A surface lined with lysine and arginine is awkward to bind: its long, flexible, charged side chains are well solvated, and a partner must make up for the water it displaces. The target here, a bacterial cytoplasmic protein, presents such a site, and the binder is a 122-residue nanobody. All structures and outcomes are computed rather than measured, with each effect resting on a model's assessment of the predicted interface.

Target sequence: MKQKLLFLVFTDDACRQNHAFMYALECHALGHKVRLILEGPATACLNRLAEGGNFSQLFKRAKDSGLLEGACKTASGGCSTNEKDRDVAKIAGKEGLRLISDLDGHAGIGRFVESGYQIMIF

Starting nanobody: QVQLVESGGGSVQPGGSLRLSCVVSGYILSAGAIGWFRQVPGKGLEWVSGIIRIENTTYYADSVKGRFTISQDNAKNTVYLQMNSLKPEDTAMYYCAADAGSSTRGGEYDYWGKGTQVTVSS

Folding the sequences together gives this model.
């Protein structure tokens, strides 16, 4: 039966971030509707794109498959005065990743709950 | 639950104009996407236009660029499709659709209206 899944990624752990993307891609390949949001410390995973390798490939596949809903604007440095914190937001812009702020500057999940998505939190 | 009601369809001569309306109820319009699709009997659905509500960003299929304009009135929870310079090939059942995510093109939408007929003929 086709499911609707929202992958909400908070963790700063690279292994858990990799698995969140792997499971999102697996569920997408099974025909489920999948969206992924980067929140909190997980937004820093965008810094790993410069390294190349496995995470960069997972990210590209997710982006090309249309799974990436966006990243939390506040967590991506939208409210920070620290120039280094704003590097994540620049990478998001370069990748065409939306900075979501519909919940007081953060990425809300209410519209997905109301639409019958199962929420997968990492 | 979310309901979508289209209106404004009808018959018009080539070169004429129509404005379709999509009234959304039970949906939080500050985020997500609304799209217009059309279907000729015996053919698949064709994506026509979309709007990302929170960004107010609009997109169009190549076949309608310059002739159709999507817009919104958040106070009325309504999305419009202004259709100018109508051609016989624009004849179809027009559906509005809503998605919890930010689908901008031919993607899968969560909710669908029942449609409104547009007929362009001499």
């Amino acid at each position: 039966m086709k499911q609707k899944l929202l992958f909400l990624v908070f963790t700063d752990d690279a292994c858990r971030q990799n698995h969140a993307f792997m499971y999102a891609l697996e569920c997408h390949a099974l025909g489920h509707k999948v969206r992924l949001i980067l929140e909190g410390p997980a937004t820093a995973c965008l810094n790993r794109l410069a390294e190349g390798g496995n995470f960069s490939q997972l990210f590209k596949r997710a982006k090309d498959s249309g799974l990436l809903e966006g990243a939390c604007k506040t967590a991506s440095g939208g409210c920070s005065t620290n120039e280094k914190d704003r590097d994540v937001a620049k990478i998001a812009g370069k990748e065409g990743l939306r900075l979501i702020s519909d919940l007081d500057g953060h990425a809300g999940i209410g519209r997905f709950v109301e639409s019958g998505y199962q929420i997968m939190i990492f | 639950q979310v309901q979508l009601v289209e209106s404004g369809g009808g018959s018009v001569q080539p070169g004429g104009s129509l404005r379709l309306s999509c009234v959304v109820s039970g949906y939080i319009l500050s985020a997500g996407a609304i799209g217009w699709f059309r279907q000729v009997p015996g053919k698949g659905l064709e994506w026509v236009s979309g709007i990302i509500r929170i960004e107010n960003t609009t997109y169009y299929a190549d076949s309608v660029k310059g002739r159709f304009t999507i817009s919104q009135d958040n106070a009325k929870n309504t999305v419009y499709l202004q259709m100018n310079s109508l051609k016989p090939e624009d004849t179809a059942m027009y559906y509005c659709a809503a998605d919890a995510g930010s689908s901008t093109r031919g993607g899968e939408y969560d909710y669908w209206g029942k449609g409104t007929q547009v007929t362009v003929s001499s």

Numbering is sequential along each chain, not by an antibody scheme. The target offers Lys4, Lys33 and Arg35 on strands, Lys2, Glu69, Arg98 and Tyr117 in loops, and a helical stretch from Gly110 to Ser115. The starting nanobody meets them mostly through CDR3, with smaller contacts from CDR1 and CDR2.

Trial 1 combines G32L in CDR1 with D99Y and G101S in CDR3, and predicted affinity decreases sharply. The binder's Asp99 forms salt bridges with the target's Lys33 and Arg35, which neutral tyrosine cannot do, while both glycines only graze the target. The variant has no reliable modelled pose, so the lost charge is a plausible but unisolated cause.

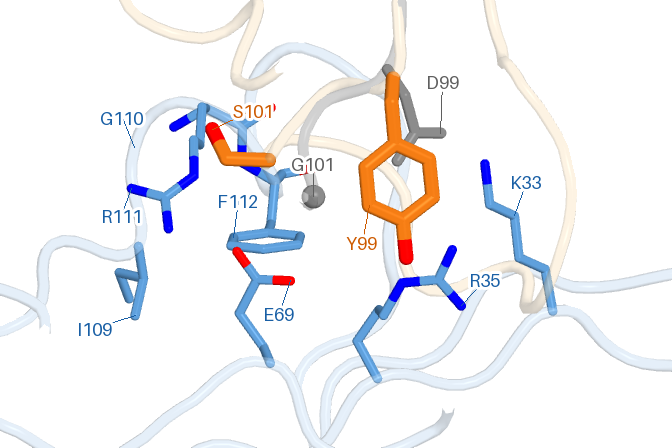
D99Y and G101S overlaid on the earlier pose near target Lys33, Arg35 and Glu69, with old side chains gray, new ones orange and target residues blue. These views use one predicted model apiece and draw its polar contacts as dashes; the text goes by what most predictions agree on, which may be fewer bonds.

Trial 2 introduces E55L, S102T and Y111H and is predicted to bind far more weakly. In the starting design, Glu55 of CDR2 pairs with target Arg98, Ser102 hydrogen-bonds to target Glu69, and Tyr111 to target Glu114 and Ser115. Removing a charge, adding a branch and shrinking a ring could each disturb these contacts, but no dependable complex emerges to show which.

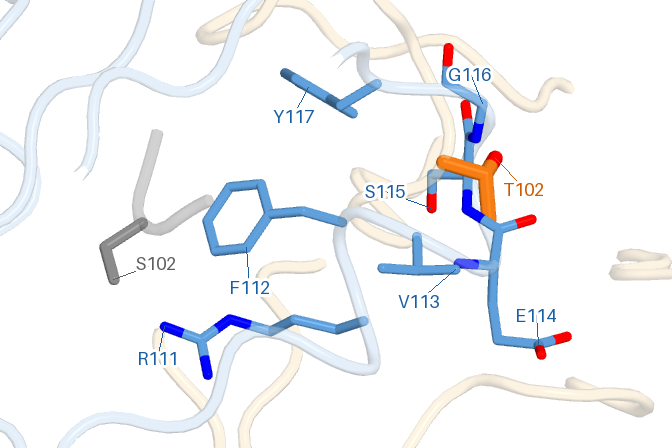
S102T overlaid on the earlier pose, with target residues Arg111 through Tyr117.

With E55M, D99W and E108Y in trial 3, computed binding goes down steeply. The replaced carboxylates pair with the target's Arg98, with Lys33 and Arg35, and with Lys2, respectively. The model cannot place the variant with confidence, consistent with larger, neutral side chains leaving those positive charges unanswered.

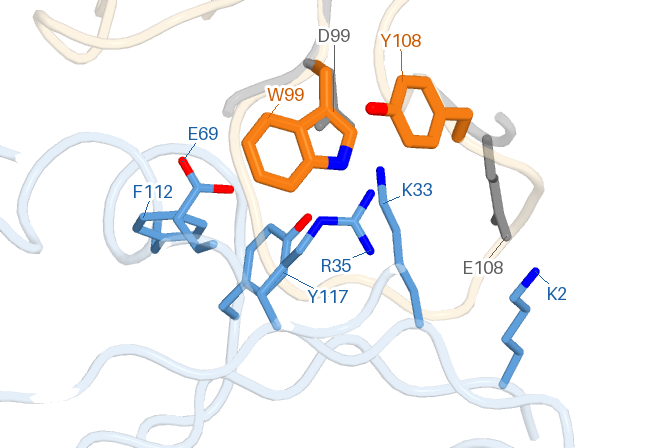
D99W and E108Y overlaid on the earlier pose near target Lys2, Lys33 and Arg35.

Trial 4 makes D99S alone and scores far below the starting design. Serine is small and polar, yet the salt bridges to target Lys33 and Arg35 have no substitute and the pose becomes uncertain. Since tyrosine, tryptophan and serine all accompany large losses here, the likely common factor is the missing carboxylate rather than crowding.

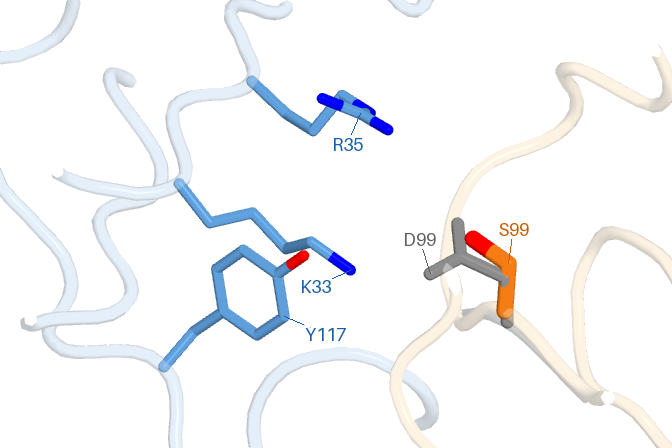
D99S with target Lys33, Arg35 and Tyr117.

In trial 5, S103Q in CDR3 leaves predicted affinity about the same. The serine hydrogen-bonds to target Arg35, whereas the longer glutamine reaches the backbone of target Leu68, and the binder's Ser102 gains a hydrogen bond to Arg98. The exchange appears roughly even, and the starting design is retained.

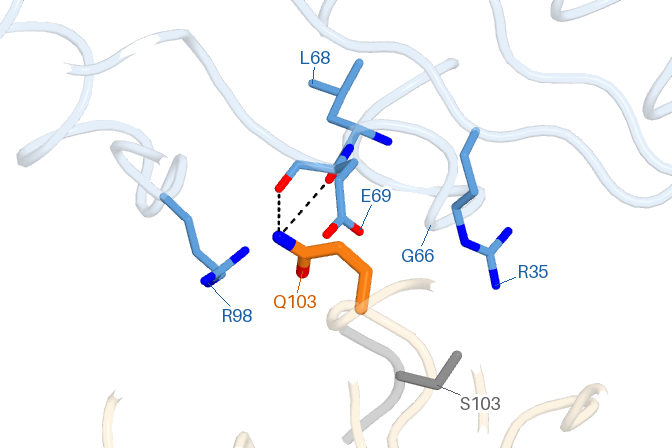
S103Q with target Arg35, Leu68 and Arg98.

Trial 6, carrying R53K, A100P and G101P, is predicted to bind much more weakly and yields no trustworthy pose. The binder's Arg53 has no persistent target contact, but Ala100 makes a backbone hydrogen bond to target Arg111 and rests against it and Phe112. Proline lacks an amide hydrogen and restricts the backbone, so consecutive prolines may distort CDR3, though neither is tested alone.

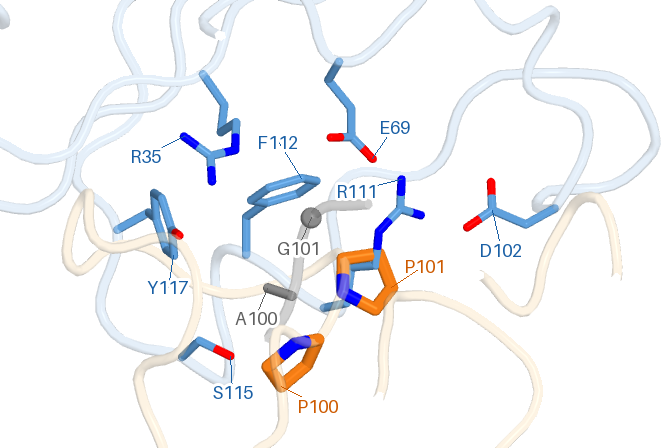
A100P and G101P overlaid on the earlier pose near target Arg111 and Phe112.

For S102A, S103Y and D110Y in trial 7, predicted affinity decreases greatly. Alanine removes the hydroxyl facing target Glu69, and one tyrosine adds bulk beside Arg35. The other displaces the binder's Asp110, which pairs with target Lys4 and Lys33 and hydrogen-bonds to Tyr117. With the complex ill defined, these effects cannot be separated.

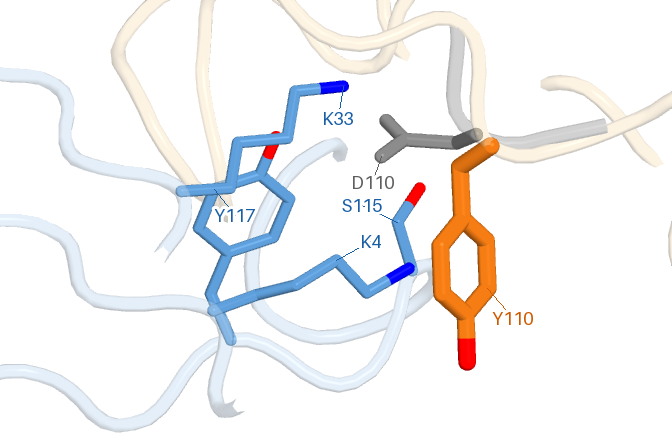
D110Y overlaid on the earlier pose near target Lys4, Lys33 and Tyr117.

Trial 8 brings together G32L, E108M and D110A, and computed binding goes down by a wide margin. The CDR3 mutations strip away the carboxylates facing target Lys2, Lys4 and Lys33, and no credible pose remains. As in trial 1, the binder's Leu32 arrives alongside lost charge, so its own effect is unknown.

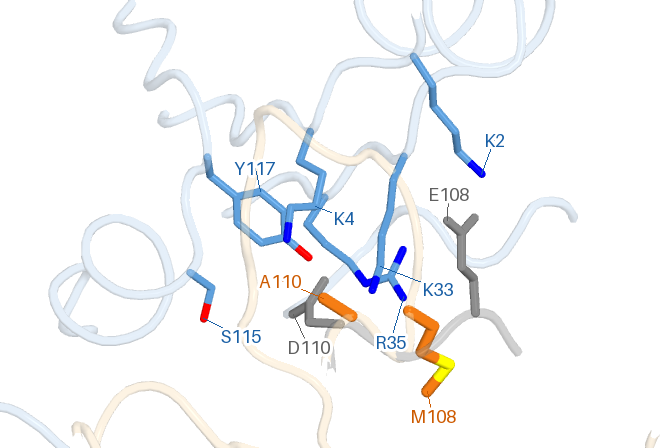
E108M and D110A overlaid on the earlier pose near target Lys2, Lys4 and Lys33.

Trial 9 makes G32F alone and is predicted to bind more tightly. Where glycine only brushes target Arg111, phenylalanine lies against it, and the binder's Ser30 gains hydrogen bonds to the Arg111 backbone and Ser115. Aromatic rings suit arginine's flat guanidinium and aliphatic stem. These gains apparently outweigh the loss of Ala100 packing on Arg111, Ser102 packing on Arg98 and the Tyr111 bond to Glu114. G32F is carried forward in the best design so far.

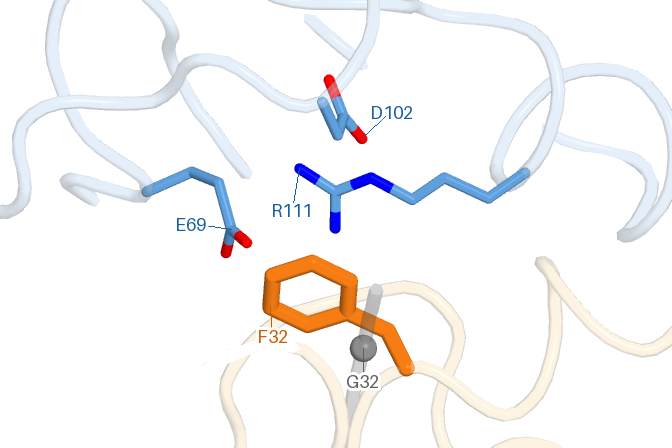
G32F with target Glu69, Asp102 and Arg111.

Trial 10 repeats S103Q on this background and scores about level with the best design so far. The hydrogen bond to target Arg35 gives way to glancing contact with Arg35 and Gly66, while the binder's Ser102 regains its packing against Arg98. The serine's bond again seems dispensable, but the mutation is not kept.

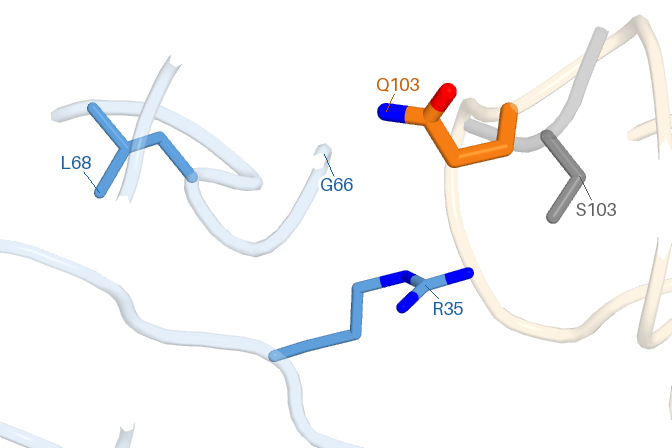
S103Q with target Arg35, Gly66 and Leu68.

Under L29P, F32Y and T57S in trial 11, predicted affinity decreases. Pro29 and Tyr32 both contact target Arg111, Ala100 packs against it again, and binder position 57 stays disengaged. Tyr32 also hydrogen-bonds to the Arg111 backbone and Ser115, while Ser30 loses its bonds to those same partners. CDR1 may have rearranged unfavorably, but the contacts do not single out a cause.

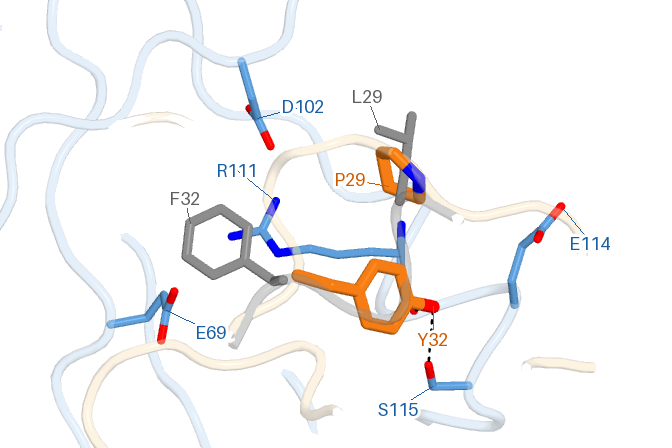
F32Y and L29P with target Arg111, Glu114 and Ser115.

Trial 12 applies S30E, F32Q and E55Y and scores far below the best design so far. It replaces the serine bonded to the target's helix, the ring against Arg111 and the carboxylate paired with Arg98, leaving the binding mode unresolved. Each replacement of the binder's Glu55 so far accompanies a large loss, though always with other mutations.

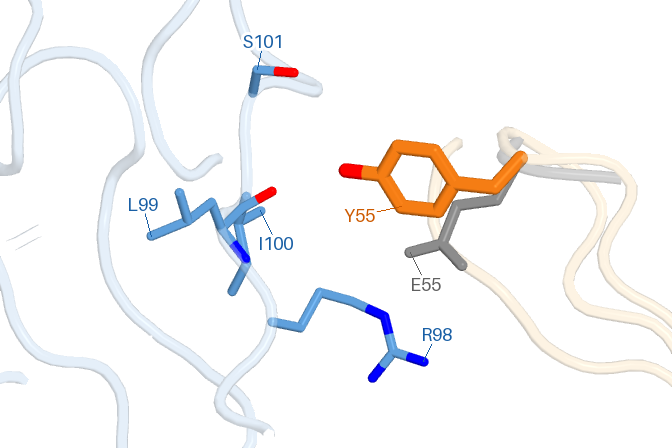
E55Y overlaid on the earlier pose near target Arg98 through Ser101.

D110N, the sole mutation in trial 13, sends computed binding far down. Asparagine nearly matches aspartate in shape and could still hydrogen-bond to target Tyr117, but it cannot form the salt bridges to Lys4 and Lys33. That so small a change leaves no convincing pose points to the charge itself, in line with the tyrosine and alanine variants.

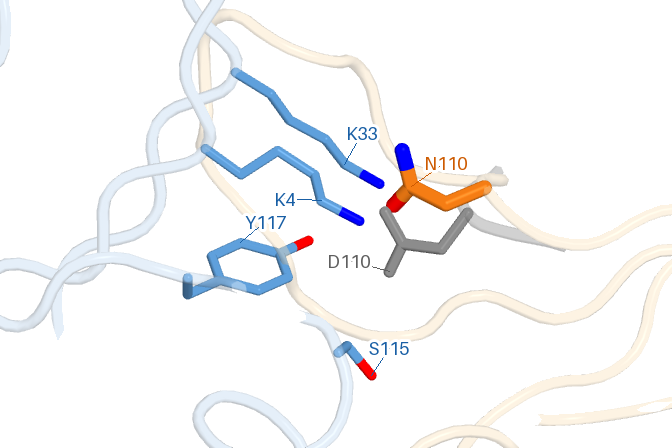
D110N overlaid on the earlier pose near target Lys4, Lys33 and Tyr117.

Trial 14 makes L29V in CDR1 and is predicted to bind more weakly. Leucine's faint contact with target Arg111 disappears with the shorter valine, while the binder's Ser102 gains packing against Arg98. These small shifts explain little. Leucine may help shape CDR1, which would also fit the decline when proline occupies this position.

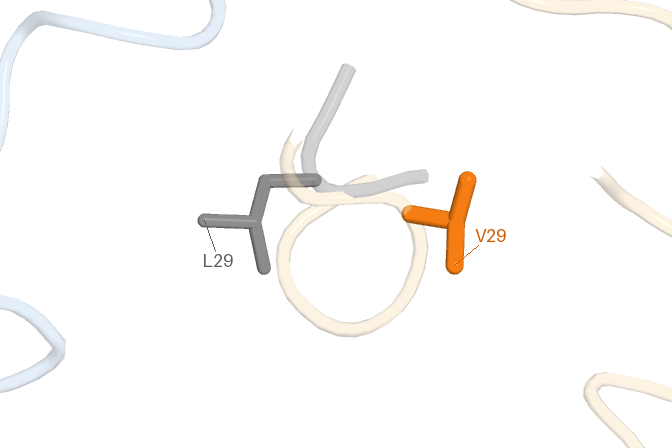
L29V, with no target residue near enough to be drawn.

Trial 15 combines S103Q, G107T and E108D in CDR3, and predicted affinity increases. Gln103 settles against target Arg35 and Gly66 and hydrogen-bonds to the Leu68 backbone, while Ser102 packs against Arg98. Asp108 preserves the salt bridge to Lys2 and the contacts with Lys33, and Thr107 makes no lasting target contact. Because S103Q alone makes little difference, the gain seems to need at least one of the other mutations, perhaps to steady the loop. All three enter the best design so far.

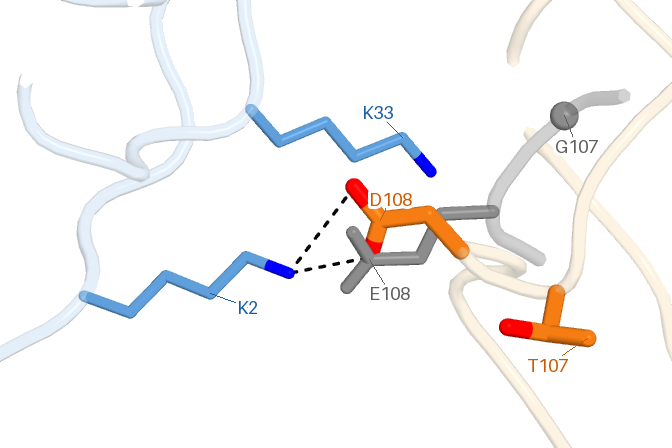
E108D and G107T with target Lys2 and Lys33.

With I52Y, S102Q and Y111N, trial 16 scores below the best design so far. Tyr52 loses isoleucine's marginal contact with target Arg98, and the smaller Asn111 no longer engages Ser115. Gln102 keeps the backbone bond to target Glu69 and packs against Glu69 and Arg98, but lacks serine's side-chain hydrogen bonds to them. Lost polar contacts may account for the decline, though no mutation is isolated.

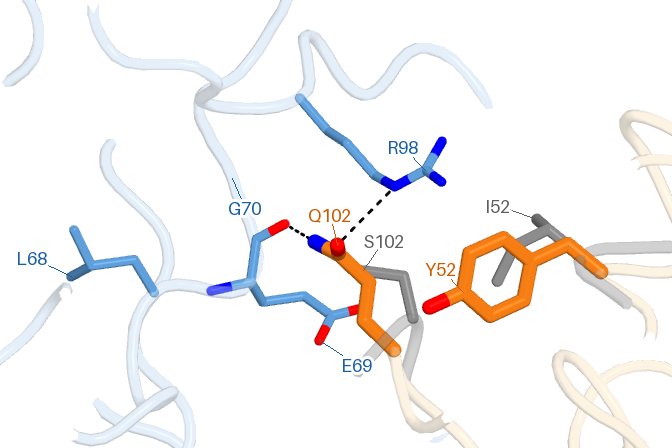
S102Q and I52Y with target Leu68, Glu69 and Arg98.

In trial 17, Q103E leaves computed binding essentially unchanged and is not adopted. Glutamate gives up the hydrogen bond to the target's Leu68 backbone and only skims Arg35, Gly66 and Glu69. No salt bridge forms, and repulsion from Glu69 may offset any attraction to Arg35.

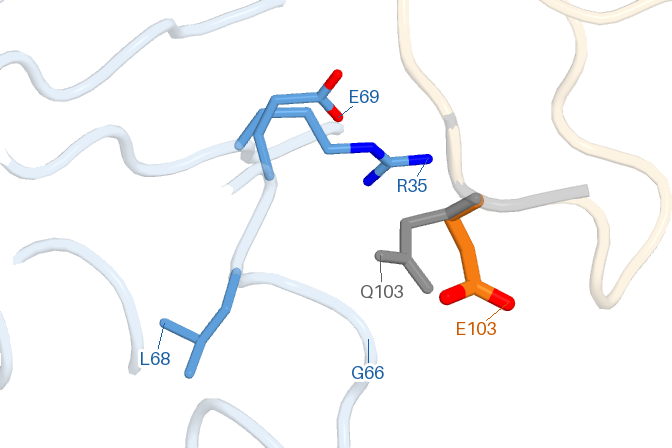
Q103E with target Arg35, Gly66, Leu68 and Glu69.

The best design overall comes from trial 15 and carries G32F, S103Q, G107T and E108D. Its interface is modelled with confidence, and it is predicted to bind far more tightly than the starting nanobody.

Final sequence: QVQLVESGGGSVQPGGSLRLSCVVSGYILSAFAIGWFRQVPGKGLEWVSGIIRIENTTYYADSVKGRFTISQDNAKNTVYLQMNSLKPEDTAMYYCAADAGSQTRGTDYDYWGKGTQVTVSS

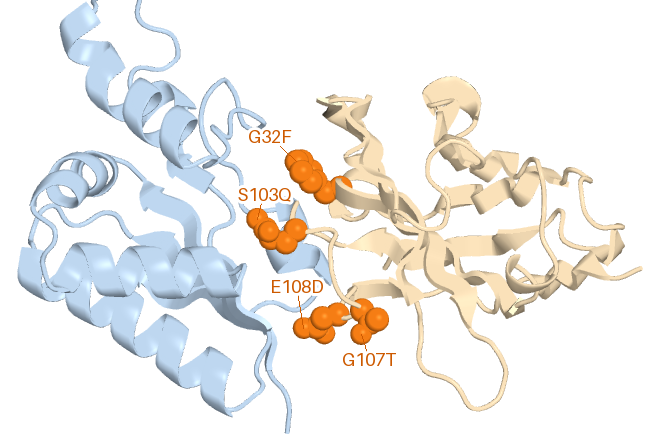
The final complex, with the target pale blue, the binder pale orange and side chains that differ from the start as orange spheres.

For this target, the predictions favor well-placed carboxylates in CDR3. The evidence is firmest for the binder's Asp99, facing target Lys33, and Asp110, facing Lys4 and Lys33. Acids at binder positions 108 and 55, opposite Lys2 and Arg98, also look worth keeping, although they are neutralized only in combined mutations. In CDR1, the predictions favor phenylalanine at 32 against target Arg111, with Ser30 bonding to the helix and leucine retained at 29.

Elsewhere in the binder, the modelled interface uses Ala100 for its backbone bond to target Arg111, the small hydroxyl-bearing Ser102 beside Glu69 and Arg98, and Tyr111 against Ser115. Position 103 tolerates serine, glutamine or glutamate, with glutamine favored when accompanied by Thr107 and Asp108. The predictions argue against neutralizing the paired acids, even with a similarly shaped amide, against shortening Leu29 and, less certainly, against prolines at binder positions 100 and 101.